# Designing an antibody against a helix-turn-helix regulator, one substitution at a time

The surface this antibody covers is a mixed one. Part of it is helical and rich in charge, with arginines, a glutamate and a histidine. Beside that lies a small greasy patch where a helix runs into a loop, and much of the loop's backbone is open to hydrogen bonding. A good binder has to satisfy both halves.

The target is a helix-turn-helix transcriptional regulator from Synechococcales, and the sequence may be one domain of it.

Target sequence: MPSLLPSLVTSPTELVSTAERVSPAEQRVLEHLRQGLSNKAIAAVLVLSHRTVESHVSSLLAKTGCGNRSQLLLWALGER

The binder is an antibody Fv. H: marks its heavy chain and L: its light chain, residues without a prefix belong to the target, and numbering simply runs along each chain.

Starting binder: VH: QVQLQESGAEVMKPGASVKISCKATGYTSTNYFMEWMKQRPGGGLEYIGEIFLSNGKTYYNEKFKGKATFTADTSSNTAYMQLSSLTSEDSAVYYCARRFDGNYYWGQGTTLTVSS VL: DIELTQSPATLSVTPGDSVSLSCRASQSIGDDLHWYQQKSHEPPRLLIKYASERLSGIPSRFSGSGSGTDFTLSINSVETEDFGMYFCGQNLGDESTFGGGTKLEIK

Co-folded model of the target and the binder:
Amino acid sequence: MPSLLPSLVTSPTELVSTAERVSPAEQRVLEHLRQGLSNKAIAAVLVLSHRTVESHVSSLLAKTGCGNRSQLLLWALGER
Amino acid sequence: QVQLQESGAEVMKPGASVKISCKATGYTSTNYFMEWMKQRPGGGLEYIGEIFLSNGKTYYNEKFKGKATFTADTSSNTAYMQLSSLTSEDSAVYYCARRFDGNYYWGQGTTLTVSS
Amino acid sequence: DIELTQSPATLSVTPGDSVSLSCRASQSIGDDLHWYQQKSHEPPRLLIKYASERLSGIPSRFSGSGSGTDFTLSINSVETEDFGMYFCGQNLGDESTFGGGTKLEIK
């Protein structure tokens, strides 16, 4: 599994080197994900179905090049 | 329980700016989006945009870019919306709203009247 | 941009009647359709989330159904407190959007 460390991109709005920009809907999920919420908790907080949150996480994985949710969390925390 | 308290009604002249506040109580975390909505008399709800209080990240509906500006004060758990270059089209009730724990919480609304 | 179209614009009924309000989405949104009630001079109140899940405290005469693009809010035996505006809304897209509303008024 590739590591987030070799591709330390810290500014999603200026330096998206690998993928499309994170959409506003995905950004809402990302902000809560970086707070440590589960997909179920995110769905409750955002009043979205669990399926919709899962779809947004899948899209975020594709856009950021992360291989799993744990890598996405690390990516999000480094993005500060 | 989460409660949102907006600032009071405003009567403004065209060309002026106004700043509406929304204070959240009953929940101490600032890790949430405060949303802003516009409702004209007899009309439906329009989403203006949102701000994530703890880090100040914003999203604006394209229709309101240049019109609305969001800020937040994390120490008081308060969000602000500034509306600039007011016209009669800005006369409406403005709501702050927040999704939390499977529910949607709304402020009481701030009535803005822009009269020439 | 996900458009929600509500119909009819107005329903005039007598207390005790049963009614159905329609909301159609411009694209499939699964079950991410929510229903709100708004009375005069009040903020909206969430009634039903995810097309069919009633919030705690909402009377059982309210029910929601549908998925994809076609959604219905049903009120079985309308009571006088039910008159007001009803909106559908969605949070799935980049921007929350709302239908134009259905006014439920006394005949």
């Amino acid at each position: 599994m590739p590591s987030l460390l070799p591709s330390l991109v810290t500014s999603p709005t200026e330096l998206v080197s690998t993928a499309e920009r994170v959409s506003p809907a995905e950004q809402r999920v990302l902000e809560h994900l970086r707070q440590g919420l589960s997909n179920k908790a995110i769905a409750a907080v955002l009043v979205l179905s669990h399926r919709t949150v899962e779809s947004h996480v899948s899209s975020l994985l594709a856009k950021t090049g992360c291989g799993n949710r744990s890598q996405l969390l690390l990516w999000a925390l480094g993005e500060r | 329980q989460v409660q949102l308290q907006e600032s009071g009604a405003e009567v403004m002249k065209p060309g002026a700016s106004v700043k509406i506040s929304c204070k959240a109580t009953g929940y101490t975390s600032t890790n949430y989006f405060m949303e802003w909505m516009k409702q004209r008399p007899g009309g439906g709800l329009e989403y203006i945009g949102e701000i994530f209080l703890s880090n100040g990240k914003t999203y604006y509906n394209e229709k309101f870019k240049g019109k609305a500006t969001f800020t937040a004060d994390t120490s008081s758990n308060t969000a602000y919306m500034q509306l600039s270059s007011l016209t009669s089209e800005d006369s409406a009730v403005y709501y702050c709203a927040r999704r939390f724990d499977g529910n949607y919480y709304w402020g009481q609304g701030t009535t803005l009247t822009v009269s020439s | 941009d996900i458009e929600l179209t509500q119909s009819p614009a107005t329903l005039s009924v007598t207390p005790g009647d049963s009614v159905s309000l329609s909301c159609r989405a411009s694209q499939s949104i699964g079950d991410d359709l929510h229903w709100y009630q708004q009375k005069s001079h009040e903020p909206p109140r969430l009634l039903i989330k995810y097309a069919s899940e009633r919030l705690s405290g909402i009377p059982s005469r309210f029910s929601g159904s549908g998925s994809g693009t076609d959604f219905t809010l049903s009120i079985n035996s309308v009571e006088t407190e039910d008159f007001g505006m009803y909106f559908c809304g969605q949070n799935l897209g980049d921007e929350s959007t709302f239908g134009g509303g259905t006014k439920l008024e006394i005949k």

The structures and the binding changes alike come from a prediction model's view of each variant's interface, not from measurement, so whether any of these designs really binds is unknown.

In the starting model, the heavy chain took the charged half. H:E50 paired with R28, H:K57 paired with E31, and H:F33 lay across R28, E31 and H32. The light chain took the loop, with L:Y50 against V47 and L48, and L:D32, L:H34 and L:N91 bonding to loop backbone. Each step below was tried on the best design so far, the incumbent.

## Step 1: H:F33H/L:D94L

If H:F33H/L:D94L were engineered into this binder, the target was predicted to find it a looser partner, so the start remained the incumbent. H:F33, in CDR-H1, had covered R28, E31 and H32. L:D94, in CDR-L3, had touched P24 and bonded to R28 through its backbone. The model settled on no reliable placement for the variant, so its new contacts are unknown. Leucine does give up a negative charge near an arginine, which may have hurt, but the two changes can't be separated.

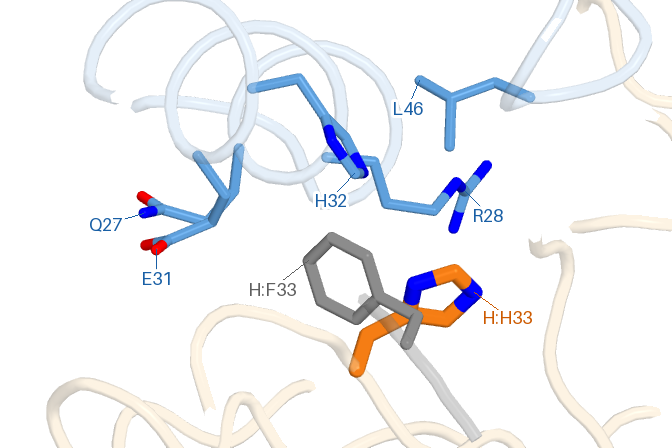
H:F33H, with the old side chain in gray, the new one in orange and target residues including R28, E31 and H32 in blue. Each close-up shows one of several predicted models, with close polar atoms joined by dashes; a bond that most other predictions lack is treated as absent in the text.

## Step 2: L:L92Q/L:E95A

L:L92Q/L:E95A probably improves binding, and by a large predicted margin; the pair became the incumbent. Both positions are in CDR-L3. L:L92 had rested against T52, and glutamine kept that contact while adding a hydrogen bond to the threonine. A polar side chain suits a polar neighbor, which may be part of the gain. L:E95 sat at the fringe near R28, and so did the alanine. Neither change was tested alone.

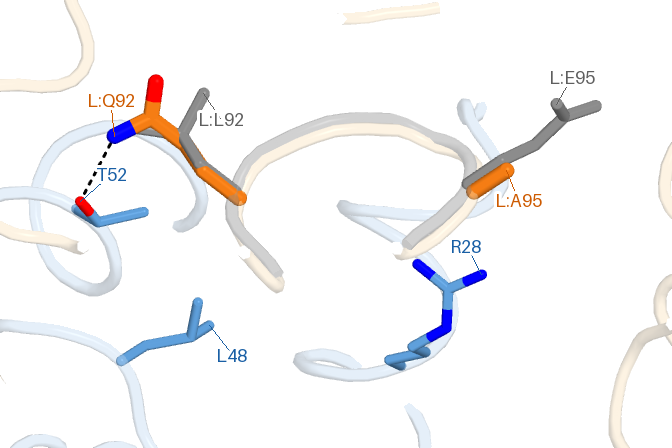
L:L92Q and L:E95A beside R28, L48 and T52.

## Step 3: H:F33S

Against the incumbent, the H:F33S variant was predicted to lose on affinity, and it was dropped. Serine made no lasting contact where phenylalanine had covered R28, E31 and H32. Nearby, H:Y32 moved against V45 and H:F52 against R28, while H:N31 lost its hydrogen bond to Q35. Serine is probably too small to fill the space the ring had occupied.

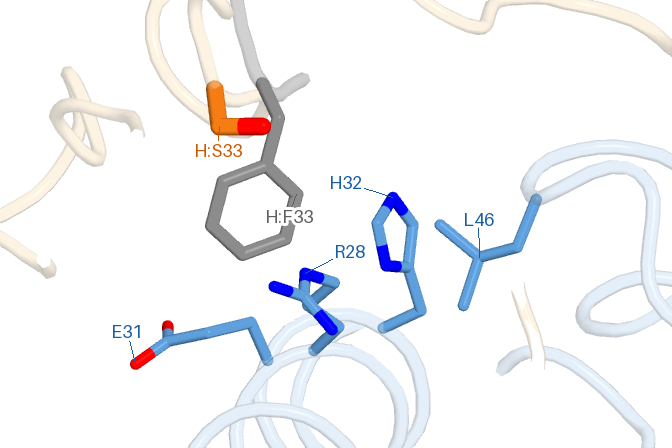
H:F33S facing R28, E31, H32 and L46.

## Step 4: H:F33Y

If H:F33Y were engineered into this binder, the target was predicted to find it an essentially unchanged partner, so the incumbent stayed. Tyrosine hydrogen-bonded to H32 and lay against H32, V45 and L46, but it left R28 and E31. H:N31 let go of Q35, and H:E50 no longer rested against R28. Tyrosine keeps the aromatic ring, so the new contacts may roughly have paid for the lost ones.

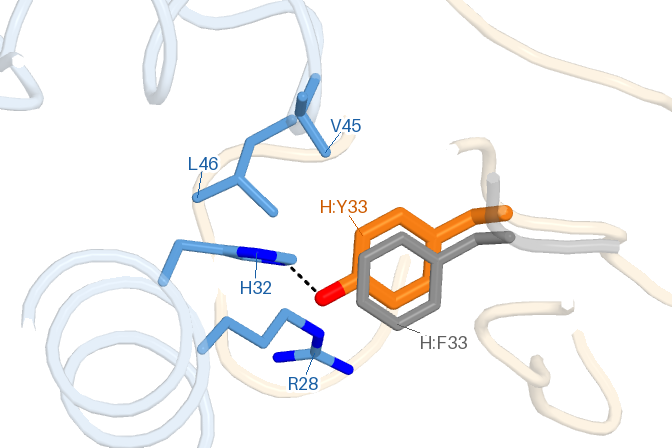
H:F33Y near R28, H32, V45 and L46, with the old binder laid onto the new pose.

## Step 5: L:G93R

L:G93R probably impairs binding, and severely; the incumbent was kept. L:G93, in CDR-L3, had bonded to R28 through its backbone. The model gave no trustworthy placement for the arginine variant. A long, positively charged side chain is a likely misfit where a glycine had sat close to a target arginine.

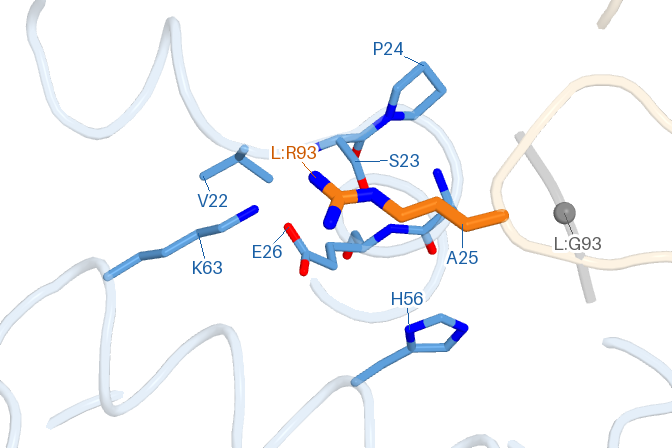
L:G93R laid onto the earlier design's pose, near P24, A25 and H56.

## Step 6: H:F33P

Against the incumbent, the H:F33P variant was predicted to lose heavily on affinity, and it was not carried forward. Proline only grazed R28 and H32, and contact with E31 was gone. H:Y32 shifted onto H32 and V45, which evidently did not make up the difference. As with serine, the likely problem is the missing aromatic ring.

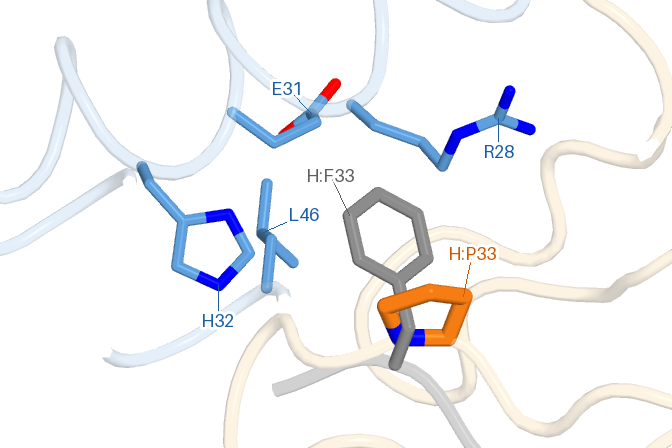
H:F33P facing R28, E31, H32 and L46.

## Step 7: H:F100D

If H:F100D were engineered into this binder, the target was predicted to find it a tighter partner, and the variant became the incumbent. H:F100, in CDR-H3, had hovered near V45 without real contact. With aspartate there, the loop's backbone hydrogen-bonded to the backbone of V45. That bond doesn't involve the side chain, so the contacts don't show why aspartate in particular should help.

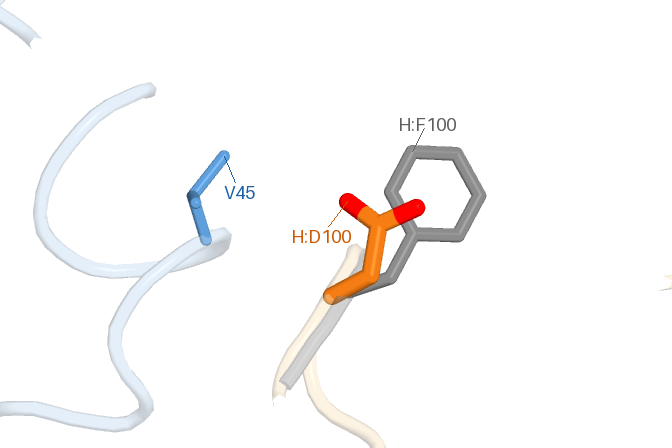
H:F100D beside V45.

## Step 8: H:Y104D/L:Y50L

H:Y104D/L:Y50L probably improves binding, and the pair became the incumbent. H:104, in CDR-H3, had no steady contact before or after. L:Y50, in CDR-L2, had lain against V47, L48 and S49 and bonded to the backbone of L48. Leucine lost the bond but kept all three neighbors. The bond from H:D100 to V45 also disappeared, so the contact list doesn't explain the gain, and neither change can be credited alone.

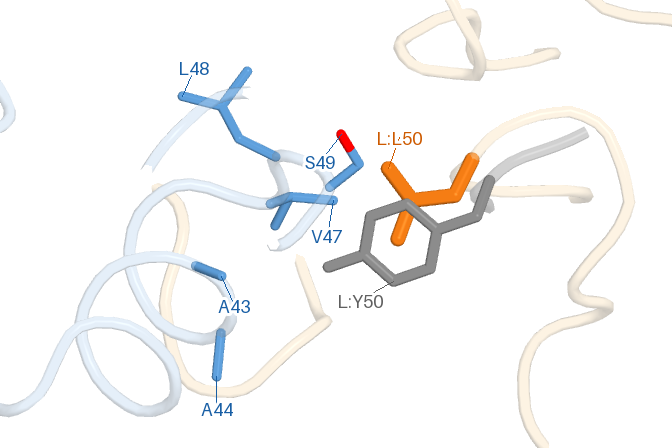
L:Y50L against A43, A44, V47, L48 and S49.

## Step 9: H:N31L/L:D32H

Against the incumbent, the H:N31L/L:D32H variant was predicted to lose heavily on affinity, and it was set aside. H:N31, in CDR-H1, had both touched and hydrogen-bonded to Q35; leucine kept the touch but cannot make the bond. L:H32, in CDR-L1, held every contact the aspartate had made with L48, S49 and T52. Nearby, L:H34 lost its bond to the backbone of V47. The lost polar contacts may have contributed, though the pair hides which change mattered more.

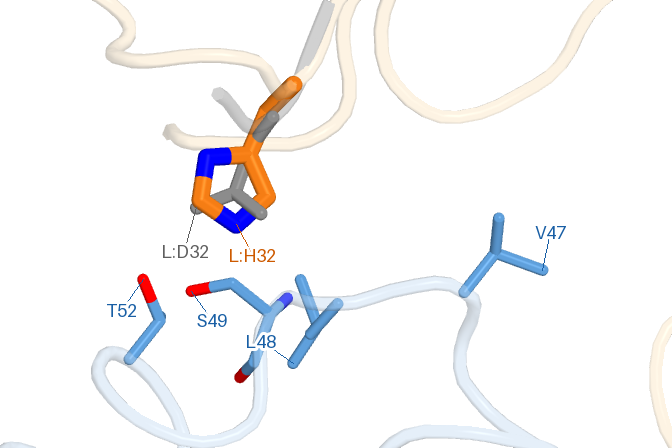
L:D32H near V47, L48, S49 and T52.

## Step 10: H:G102Y/L:D94G

If H:G102Y/L:D94G were engineered into this binder, the target was predicted to find it a much looser partner, so the incumbent stood. H:G102, in CDR-H3, had bonded backbone to backbone with A44. Tyrosine kept that bond, lay against A43 and A44, and reached H50. L:D94 had touched P24, bonded to the backbone of A25 and bonded to R28 through its own backbone; glycine held none of this firmly. Losing the acidic side chain may have outweighed the tyrosine's new contacts, but the step can't prove it.

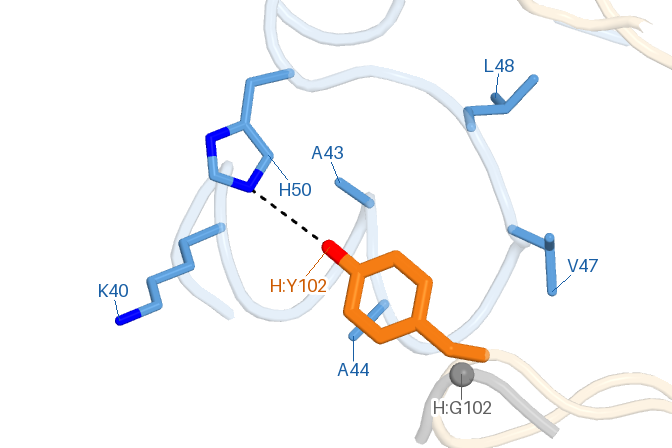
H:G102Y near A43, A44 and H50.

## Step 11: H:F52Q/L:L50I

H:F52Q/L:L50I probably impairs binding, and severely; the incumbent was kept. H:F52, in CDR-H2, had covered E31 and H32, while L:L50 had covered V47, L48 and S49. In the variant the antibody sat differently on the target, with H:Q52 bonding to S55 and L:I50 against A44. Swapping an aromatic ring for a polar chain may have loosened the original grip, but the shared shift prevents assigning blame.

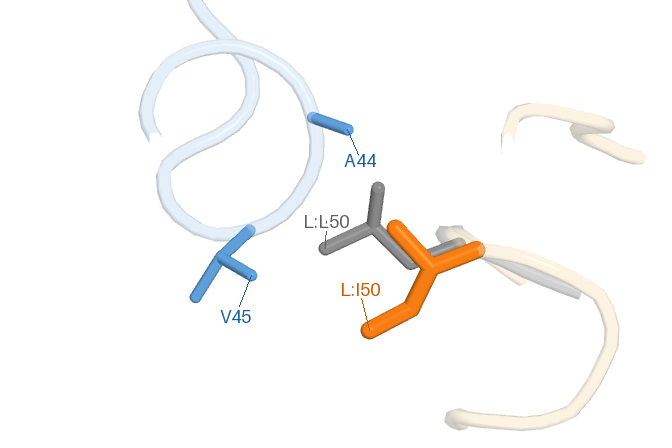
L:L50I near A44 and V45, with the old binder laid onto the new pose.

## Step 12: H:F52I/H:R99L

Against the incumbent, the H:F52I/H:R99L variant was predicted to lose on affinity, and it went no further. Isoleucine kept E31 but lost H32. H:R99, in CDR-H3, had lain along L46 and V47, and leucine reached only V47. H:N31 also let go of Q35, and H:F33 of E31. Both new side chains are smaller, which fits the thinner contact, though their shares remain unknown.

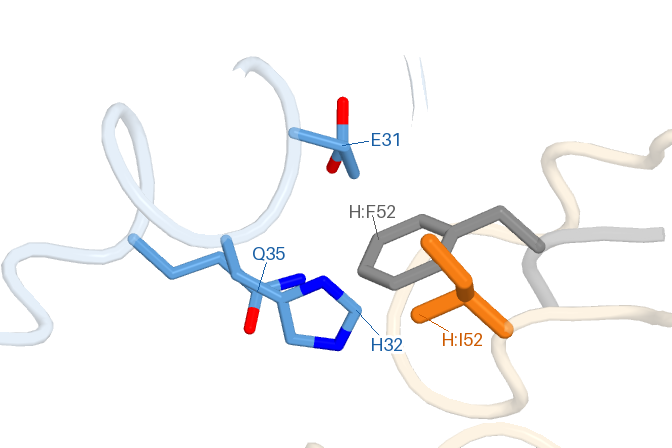
H:F52I facing E31, H32 and Q35.

## Step 13: L:N91G/L:Q92T

If L:N91G/L:Q92T were engineered into this binder, the target was predicted to find it a much looser partner, leaving the incumbent in place. L:N91, in CDR-L3, had bonded to the backbone of L46 and V47 and rested on L48. L:Q92 by now only skirted the target. No dependable placement emerged for the variant. Glycine has no side chain to make asparagine's bonds, a plausible cost, but threonine's part is unclear.

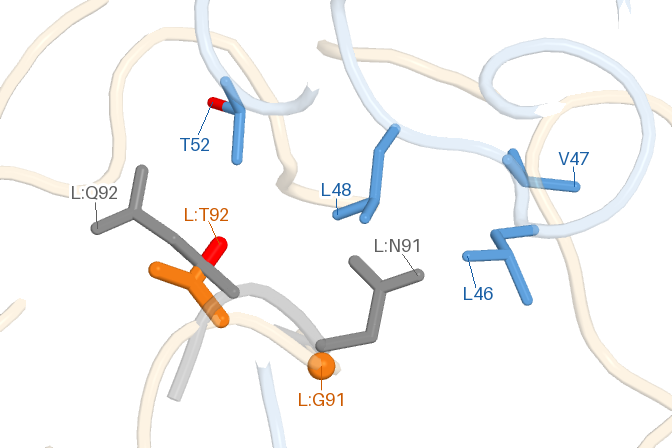
L:N91G and L:Q92T laid onto the earlier design's pose, near L46, V47, L48 and T52.

## Step 14: L:H34D

L:H34D probably impairs binding, and by a large predicted margin; the incumbent was unchanged. L:H34, in CDR-L1, had hydrogen-bonded to the backbone of V47. The model could not place the aspartate variant with confidence. A negative charge beside a greasy valine is a plausible source of trouble.

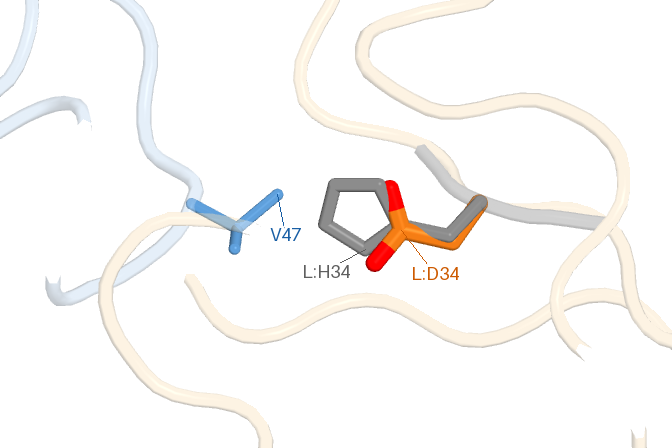
L:H34D laid onto the earlier design's pose, beside V47.

## Step 15: H:Y59K/L:L50F

Against the incumbent, the H:Y59K/L:L50F variant was predicted to lose heavily on affinity, and it was discarded. H:Y59, in CDR-H2, had lain against P24, and L:L50 against V47, L48 and S49. Again the model offered no firm placement. Lysine trades an aromatic ring for a charge beside a proline, a likely poor exchange, but phenylalanine may share the blame.

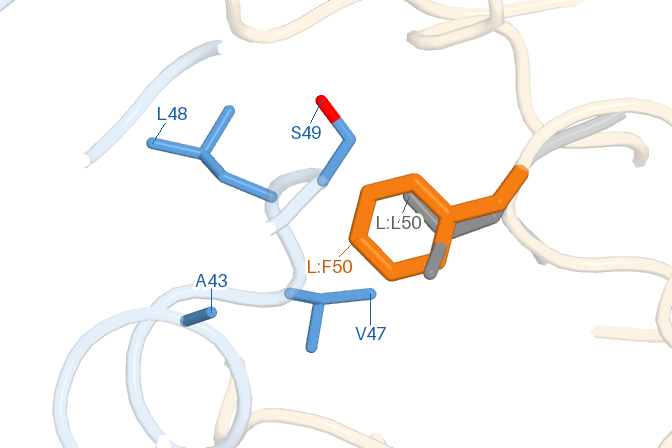
L:L50F laid onto the earlier design's pose, near A43, V47, L48 and S49.

## Step 16: L:N91G

If L:N91G were engineered into this binder, the target was predicted to find it a looser partner, and the incumbent stayed. This time the glycine stood alone. Both bonds to the loop backbone vanished, leaving only marginal proximity to R28 and L48, while L:H34 moved against V47. The missing polar side chain is the likely reason.

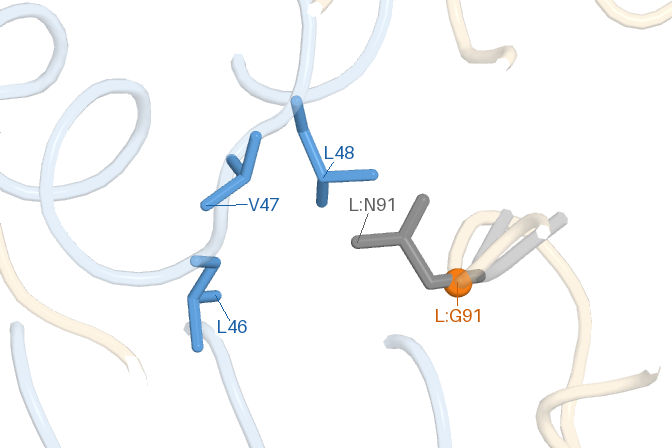
L:N91G beside L46, V47 and L48.

## Step 17: L:D94Y

L:D94Y probably impairs binding, and severely, so the incumbent held. Tyrosine still touched P24 but lost the bonds to A25 and R28. H:Y59 was displaced from P24 toward Q27 and E31, and H:D101 lost its backbone bond to A44. A bulky, neutral ring seems a poor stand-in for a small acid here.

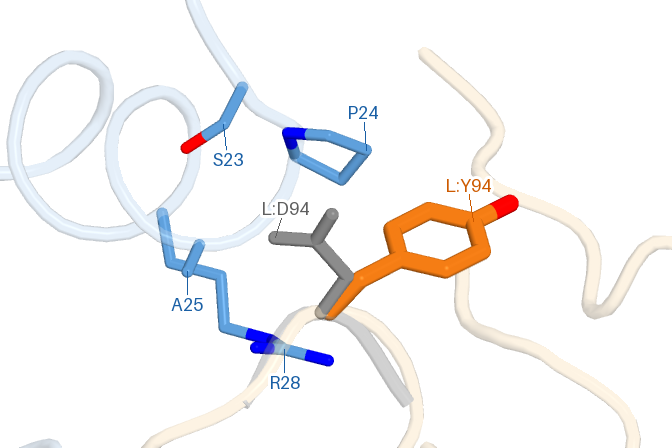
L:D94Y near S23, P24, A25 and R28.

## The best design

The best design was the one from step 8, predicted to bind far better than the start. It carries H:F100D, H:Y104D, L:Y50L, L:L92Q and L:E95A.

Final binder: VH: QVQLQESGAEVMKPGASVKISCKATGYTSTNYFMEWMKQRPGGGLEYIGEIFLSNGKTYYNEKFKGKATFTADTSSNTAYMQLSSLTSEDSAVYYCARRDDGNDYWGQGTTLTVSS VL: DIELTQSPATLSVTPGDSVSLSCRASQSIGDDLHWYQQKSHEPPRLLIKLASERLSGIPSRFSGSGSGTDFTLSINSVETEDFGMYFCGQNQGDASTFGGGTKLEIK

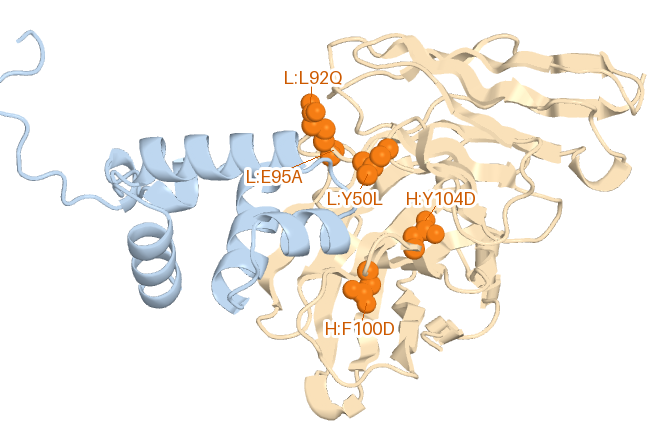
The whole final complex, with the target in pale blue, the binder in pale orange and the side chains that differ from the start as orange spheres.

## What this target wants from a binder

On the charged half, the predictions favor an aromatic side chain at H:33: phenylalanine and tyrosine came out level, while serine and proline lost. H:52 also looks best aromatic, though glutamine and isoleucine were only tried in pairs. H:E50 and H:K57 offer charges opposite to those of R28 and E31, a sensible match that was never tested.

On the loop, L:N91 should keep a polar side chain that can bond to backbone, and L:H34 should not become acidic. L:50 seems to suit leucine, with the caution that every change there came with another.

Around P24 and R28, keep L:D94 small and acidic: tyrosine alone failed badly, and leucine and glycine fell in losing pairs. Avoid a large positive side chain at L:93.

Aspartate at H:100 is favored for reasons the contacts leave open, as is the L:Q92/L:A95 pair. Above all, contact counts can mislead: step 8 gained while losing bonds, and step 10 lost despite a tyrosine that touched more of the target.